User: A loop tyrosine, with three binder side chains against it, marks this site on a fibronectin type-III domain-containing protein from Bacillaceae.

The target is: MASSVTDTTLSLTWDAVTYEAGIANYEVFRDGVSVGTSATNSFDESGLTADTEYVYQVKAIGSDGKESTLSAELSVTTASAV

The starting 78-residue minibinder is: SRKRVPFDAEVSYTDSDGRRRTARFRITAEGDPDDPDTLTFTAIPLDDDDDDDDFQALGALIGDPEIRRQAIEALAAS

Predicted starting complex, target first:
Amino acid sequence: MASSVTDTTLSLTWDAVTYEAGIANYEVFRDGVSVGTSATNSFDESGLTADTEYVYQVKAIGSDGKESTLSAELSVTTASAV
Amino acid sequence: SRKRVPFDAEVSYTDSDGRRRTARFRITAEGDPDDPDTLTFTAIPLDDDDDDDDFQALGALIGDPEIRRQAIEALAAS
Repeated sequence: MASSVTDTTLSLTWDAVTYEAGIANYEVFRDGVSVGTSATNSFDESGLTADTEYVYQVKAIGSDGKESTLSAELSVTTASAV
Repeated sequence: SRKRVPFDAEVSYTDSDGRRRTARFRITAEGDPDDPDTLTFTAIPLDDDDDDDDFQALGALIGDPEIRRQAIEALAAS
């Protein structure tokens, strides 16, 4: 889910999931390209282009190094510049 | 108010070979059904698959609007 969307920033959040083997962190993908990881269920983006659609996906990275499949795609469009 | 309920769910995903698969989980949803932002999930695999397959399927749980909808319905009915 996307929130706090501006012309150049946005915040992503997703539901916190507990799995028995443990989740160490999440890897965030923008338009199919990894843009970073997060140890929590949120990720902040900055420096984006106004009025532009970005597609985000997340994968879970287990404490043992396993990786999940990518989540469903989330399309987010930044706001128009003022 | 905050509640905790278990329910079983099935998710579909594309595995590393490009095949469509499903996985079943027992999900314990916890939160206030009137405030979905409070929801958390604990997932336990129901299938007798190896751990790699179960972890792959976990990605389908993250952000799935149907799982979120089922959790809210279960909490409201509890």

Expert: Every structure and binding outcome here comes from computational prediction, not measurement. Each round mutates the incumbent, the best binder so far.

User: The binder's A43, in its third strand, shares a backbone hydrogen bond with target T18. What does A43P do?

Expert: It is predicted to be helpful and joins the incumbent. Proline lacks an amide hydrogen, and that bond disappears, but its ring rests against target V17, while binder T40 reaches target A16. Better packing and a stiffer strand probably outweigh the loss.

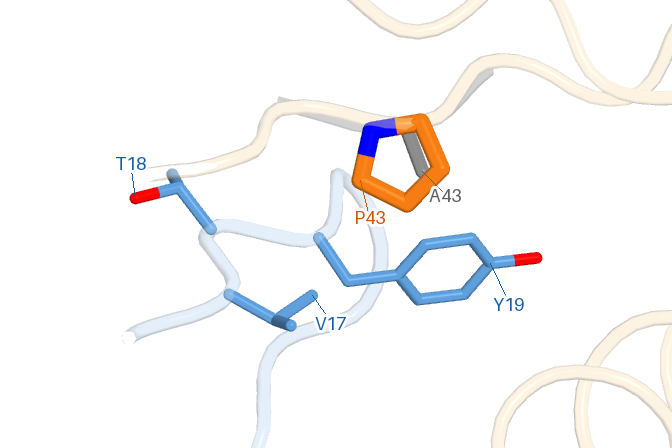
A43P is shown with the old side chain gray, the new one orange, and target V17, T18 and Y19 blue. The close-ups each come from a single predicted structure, whose polar contacts are dashed; the discussion ignores those that don't recur across predictions.

User: Nearby, F41 touches target D15 and pairs its backbone with target A16 and T18. What about F41Y?

Expert: The prediction is harmless but no better, so the incumbent stands. Tyrosine adds a hydrogen bond to target D15 and contact with V17, perhaps offset by binder P45 leaving target Y19.

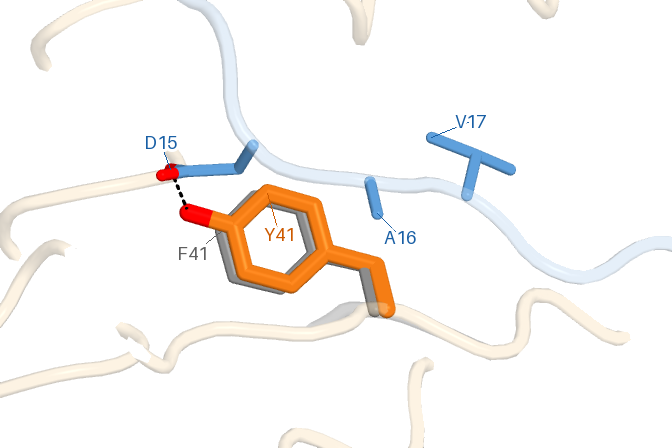
F41Y appears beside target D15, A16 and V17.

User: Q56, in the binder's first helix, hydrogen-bonds through its backbone to target T69. How does Q56E fare?

Expert: It comes out neutral in the prediction and is not kept. Glutamate leans on target T69 and preserves the bonds, presumably because they need only the backbone.

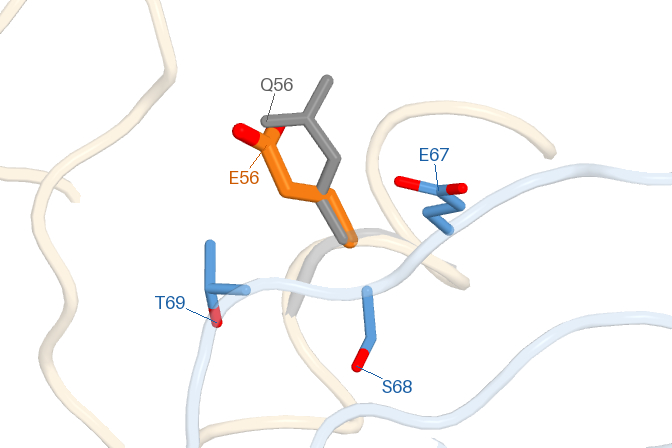
Q56E is drawn with target E67, S68 and T69.

User: And L58Q, where that helix meets target Y19?

Expert: This is predicted to be harmful. The binder cannot be placed reliably, so its contacts are unknown. A polar amide may cover the aromatic ring less well than leucine.

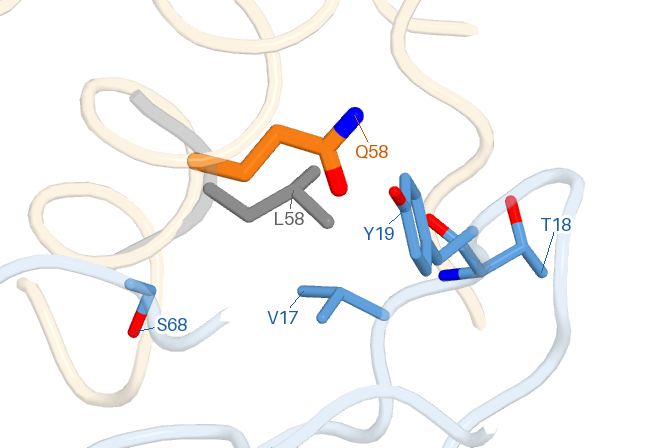
L58Q is pictured with target V17, T18, Y19 and S68.

User: What about S16R+F41Y? The binder's loop residue S16 has no stable contact, and F41 lies against target D15.

Expert: Predicted to be helpful, the pair enters the incumbent. R16 grazes target E67, and Y41 again bonds to target D15 and touches V17. Since F41Y alone is neutral, the gain probably comes from arginine near an acidic residue, or from the combination.

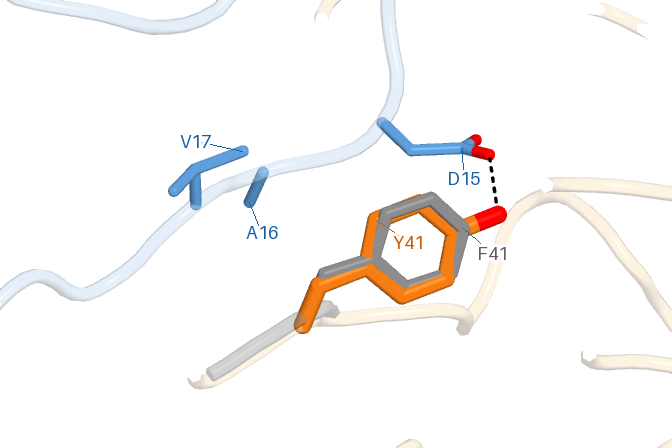
F41Y is shown alongside target D15, A16 and V17.

User: Y41A+F55M+A60G changes that tyrosine and two first-helix residues. F55 sits among target Y19, I23, A60 to G62 and K66 to S68, while the binder's own A60 brushes target T69. What happens?

Expert: The trio is predicted to be very harmful. A41 loses target D15 and the strand pairing, M55 misses target I23 and G62, and G60 still brushes target T69. Two anchors seem weakened, and glycine may loosen the helix, but the blame cannot be divided.

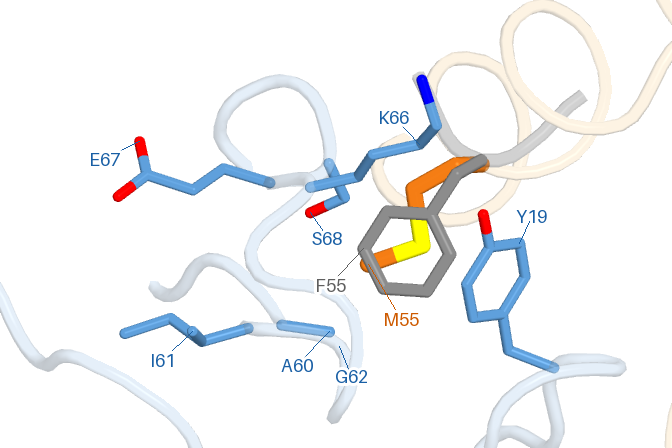
F55M appears among target Y19, A60 to G62 and K66 to S68.

User: The binder's D54, also in that helix, only skims target Y19. Does D54Q matter?

Expert: Yes, it is computed to be harmful. Glutamine skims the same ring, so the contacts offer no explanation.

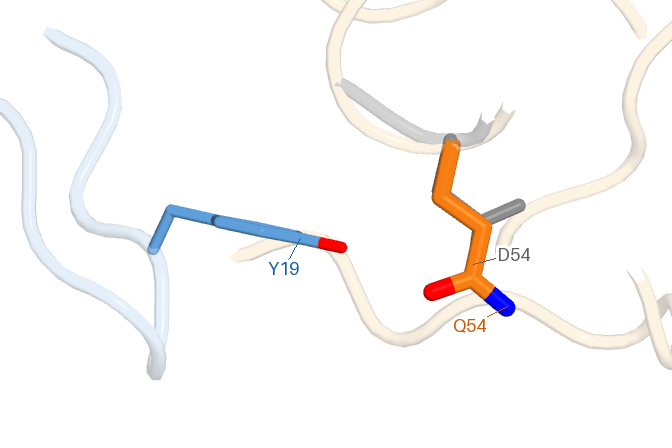
D54Q is drawn beside target Y19.

User: What about F55I, in the pocket between target Y19, I23 and G62?

Expert: A harmful effect is predicted. Isoleucine keeps target Y19 and K66 to S68 but loses I23 and A60 to G62. It is likely too short to fill the space a phenyl ring occupies.

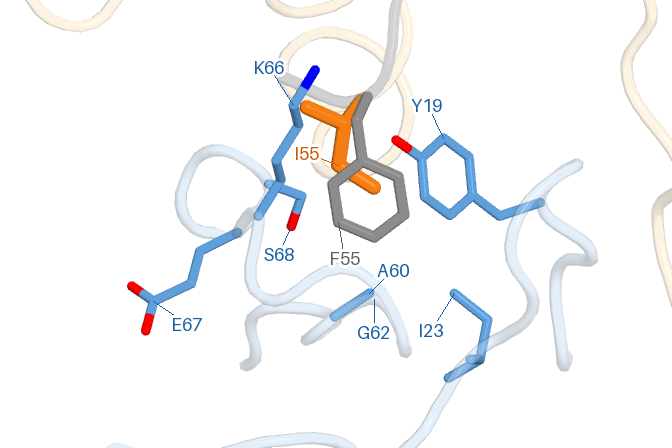
F55I is shown with target Y19, I23, A60, G62 and K66 to S68.

User: Binder Y41 bonds to target D15, and binder Q56 to target T69. How does Y41F+Q56A do?

Expert: Together they are predicted to be very harmful. The backbone bonds survive, but the hydroxyl's bond to target D15 goes, and binder D52 leaves target K66. The hydroxyl may matter, though Q56A could contribute too.

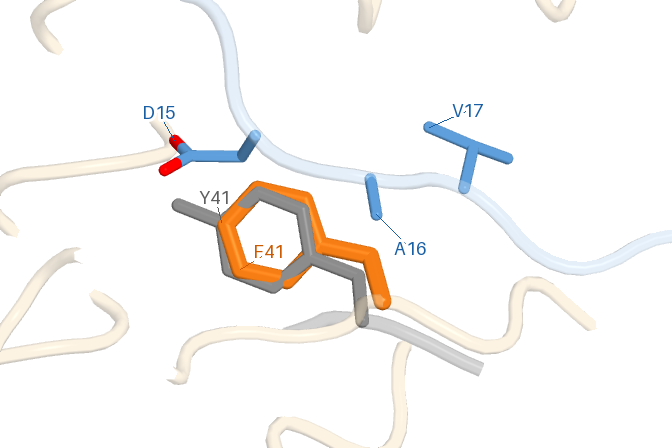
Y41F appears with target D15, A16 and V17.

User: The binder's third-strand prolines, P43 and P45, touch target V17 and Y19 respectively. What of P43Y+P45N?

Expert: The modelled effect is very harmful. Y43 still meets target V17, but N45 has no lasting partner, and binder L58 shifts from target Y19 to V17. Uncovering the target's tyrosine and relaxing the strand are both plausible causes.

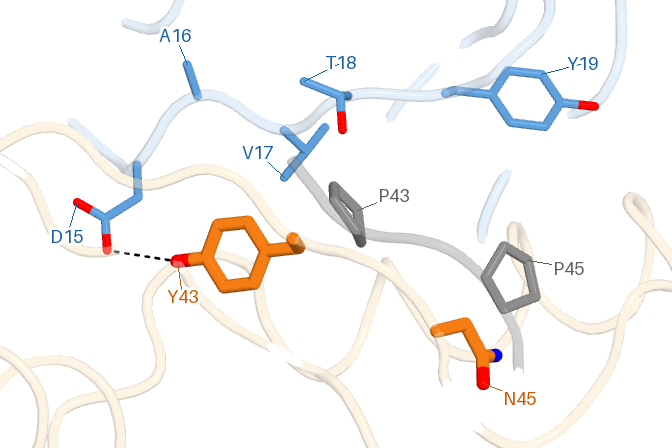
P43Y+P45N is pictured along target D15 to Y19.

User: R68, in the binder's second helix, forms a salt bridge with target D15. What follows from R68I?

Expert: It is predicted to be strongly harmful. Isoleucine touches target D15, but both the bridge and binder Y41's hydrogen bond to it vanish. A greasy side chain may disturb this polar spot.

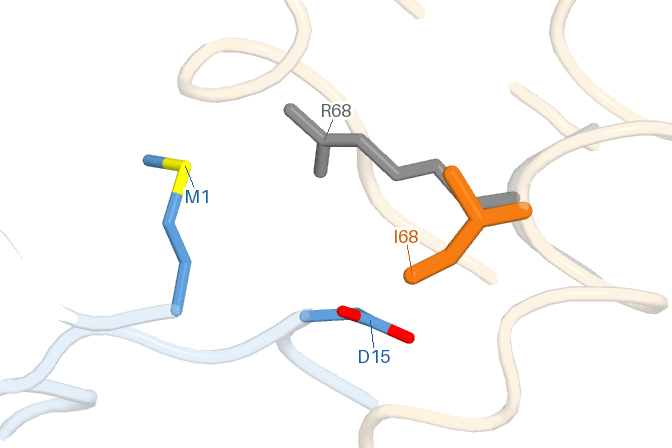
R68I is drawn near target M1 and D15.

User: And P43S, at the proline resting on target V17?

Expert: Very harmful, according to the prediction. Serine merely grazes target T18, and binder T40 loses target A16. This suggests that proline both packs and positions the strand.

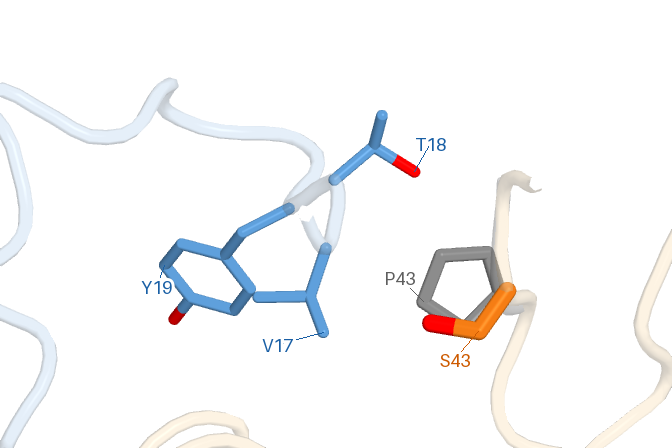
P43S appears beside target V17, T18 and Y19.

User: D64 lies in a binder loop with no consistent target contact. What does D64S do?

Expert: It is predicted to be helpful and is carried forward. Serine has no steady partner either, though binder Q56 now leans on target T69. The contacts do not clearly explain the gain.

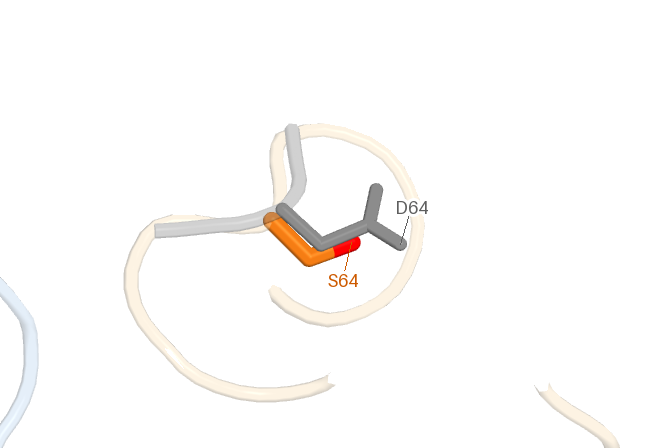
D64S is shown with no target residue close enough to draw.

User: K3R+I27L+F55I changes the pocket phenylalanine and two residues without stable target contacts, in the binder's first and second strands. What is the result?

Expert: The set is computed to be very harmful. R3 and L27 stay out of the interface, I55 again underfills the pocket, and binder P43 and P45 lose target V17 and Y19. F55I is the likeliest cause, given its earlier showing.

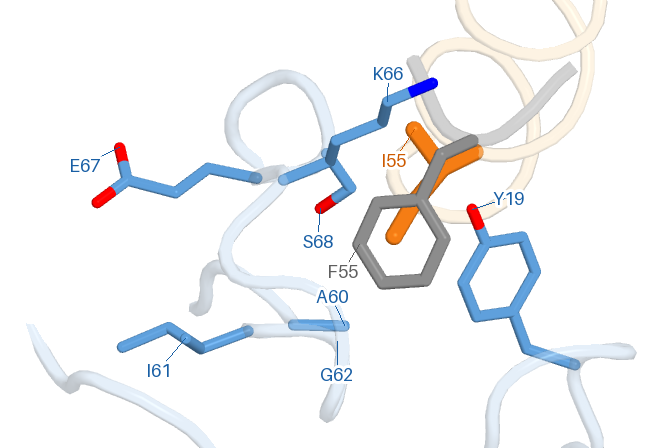
F55I is pictured among target Y19, A60 to G62 and K66 to S68.

User: What if F55I alone goes into that pocket on the present incumbent?

Expert: That is also predicted to be very harmful. Contact with target I23 and A60 to G62 is lost, and binder P45 leaves target Y19. Removing the ring seems sufficient to explain the previous round.

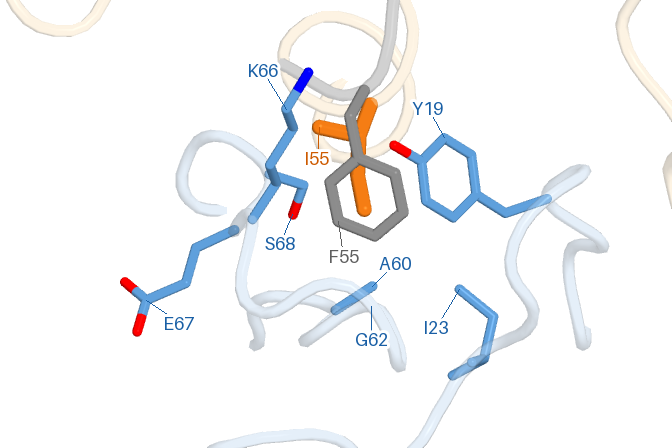
F55I appears with target Y19, I23, A60, G62 and K66 to S68.

User: T14, in the binder's first strand, just reaches target T69. How about T14I?

Expert: The prediction is harmless, with no gain, so it is not adopted. Isoleucine makes the same glancing contact, probably too peripheral to matter.

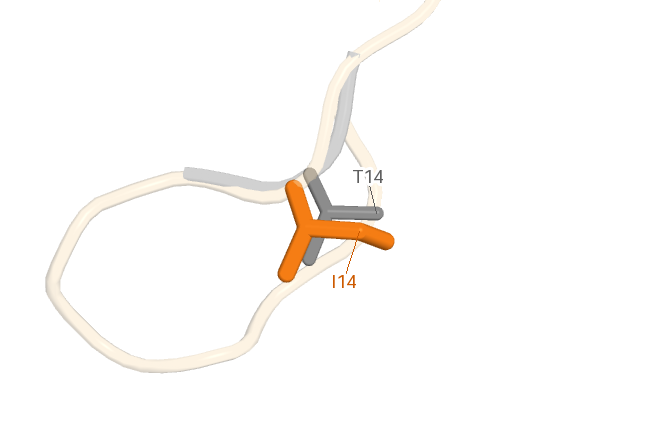
T14I is shown with no target residue near enough to include.

User: D34N+D37S+R68E alters two binder loop residues lacking steady contacts, plus the arginine bridging to target D15. How does it fare?

Expert: It is predicted to be helpful and becomes the incumbent. E68 puts a like charge near target D15, while binder Y41 gains contact with target V17. The salt bridge thus appears dispensable. Removing two loop acids might compensate for the new one, but no single mutation can be credited.

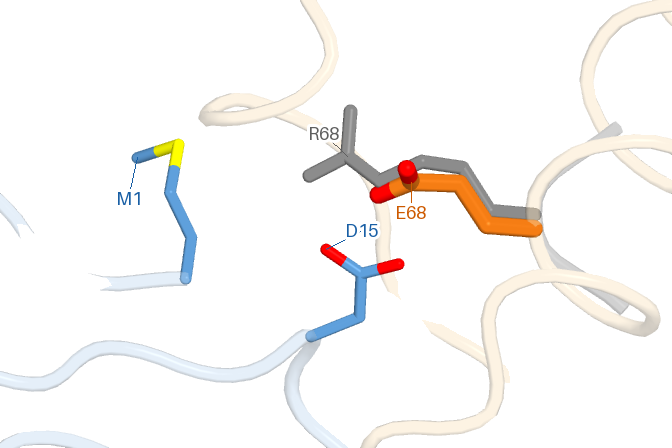
R68E is drawn with target M1 and D15.

User: And Y41F+D51S+D54R? Y41 bonds to target D15, while the binder's first-helix D51 and D54 brush target K66 and Y19 respectively.

Expert: A very harmful result is predicted. F41 loses the bond to target D15 and contact with V17, S51 still brushes target K66, and R54 finds no stable partner. The hydroxyl is again a suspect, but so is position 54, where glutamine alone is unfavorable.

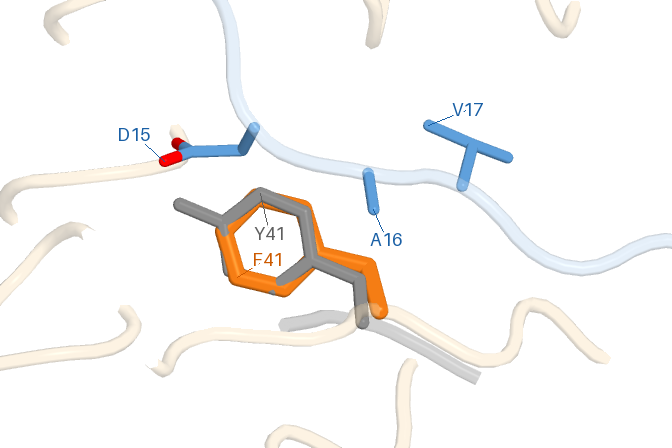
Y41F is shown beside target D15, A16 and V17.

User: Which design is best overall?

Expert: The incumbent carrying S16R+D34N+D37S+F41Y+A43P+D64S+R68E is predicted to be far better than the start, with a confidently modelled interface.

Its sequence is: SRKRVPFDAEVSYTDRDGRRRTARFRITAEGDPNDPSTLTYTPIPLDDDDDDDDFQALGALIGSPEIERQAIEALAAS

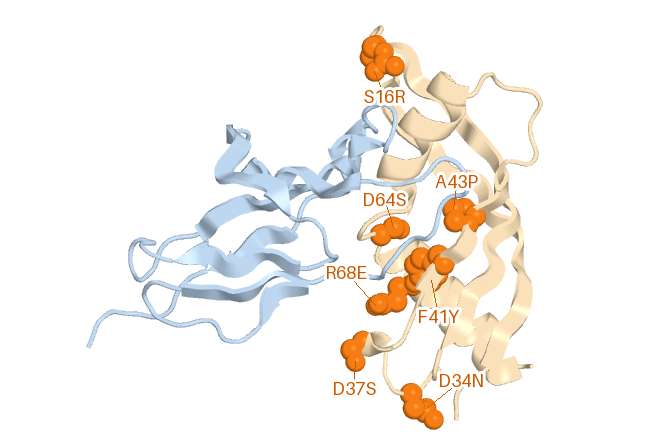
The final complex shows the target pale blue, the binder pale orange, and side chains changed from the start as orange spheres.

User: What does this target want from a binder?

Expert: The predictions favor two anchors. One is a strand paired with target A16 and T18, with proline at binder position 43 against target V17 and, in the later designs, tyrosine at 41 bonding to target D15. The other is a helix that sets binder F55 into the pocket by target I23 and G62, with the backbone of binder Q56 bonding to target T69. Nonpolar residues complete the surface: binder P45 and L58 cover target Y19, and binder I62 meets target W14 and Y26.

They disfavor isoleucine at binder position 55, serine at 43, and glutamine at 54 or 58. Position 68 appears to accept a long polar side chain of either charge, but not isoleucine.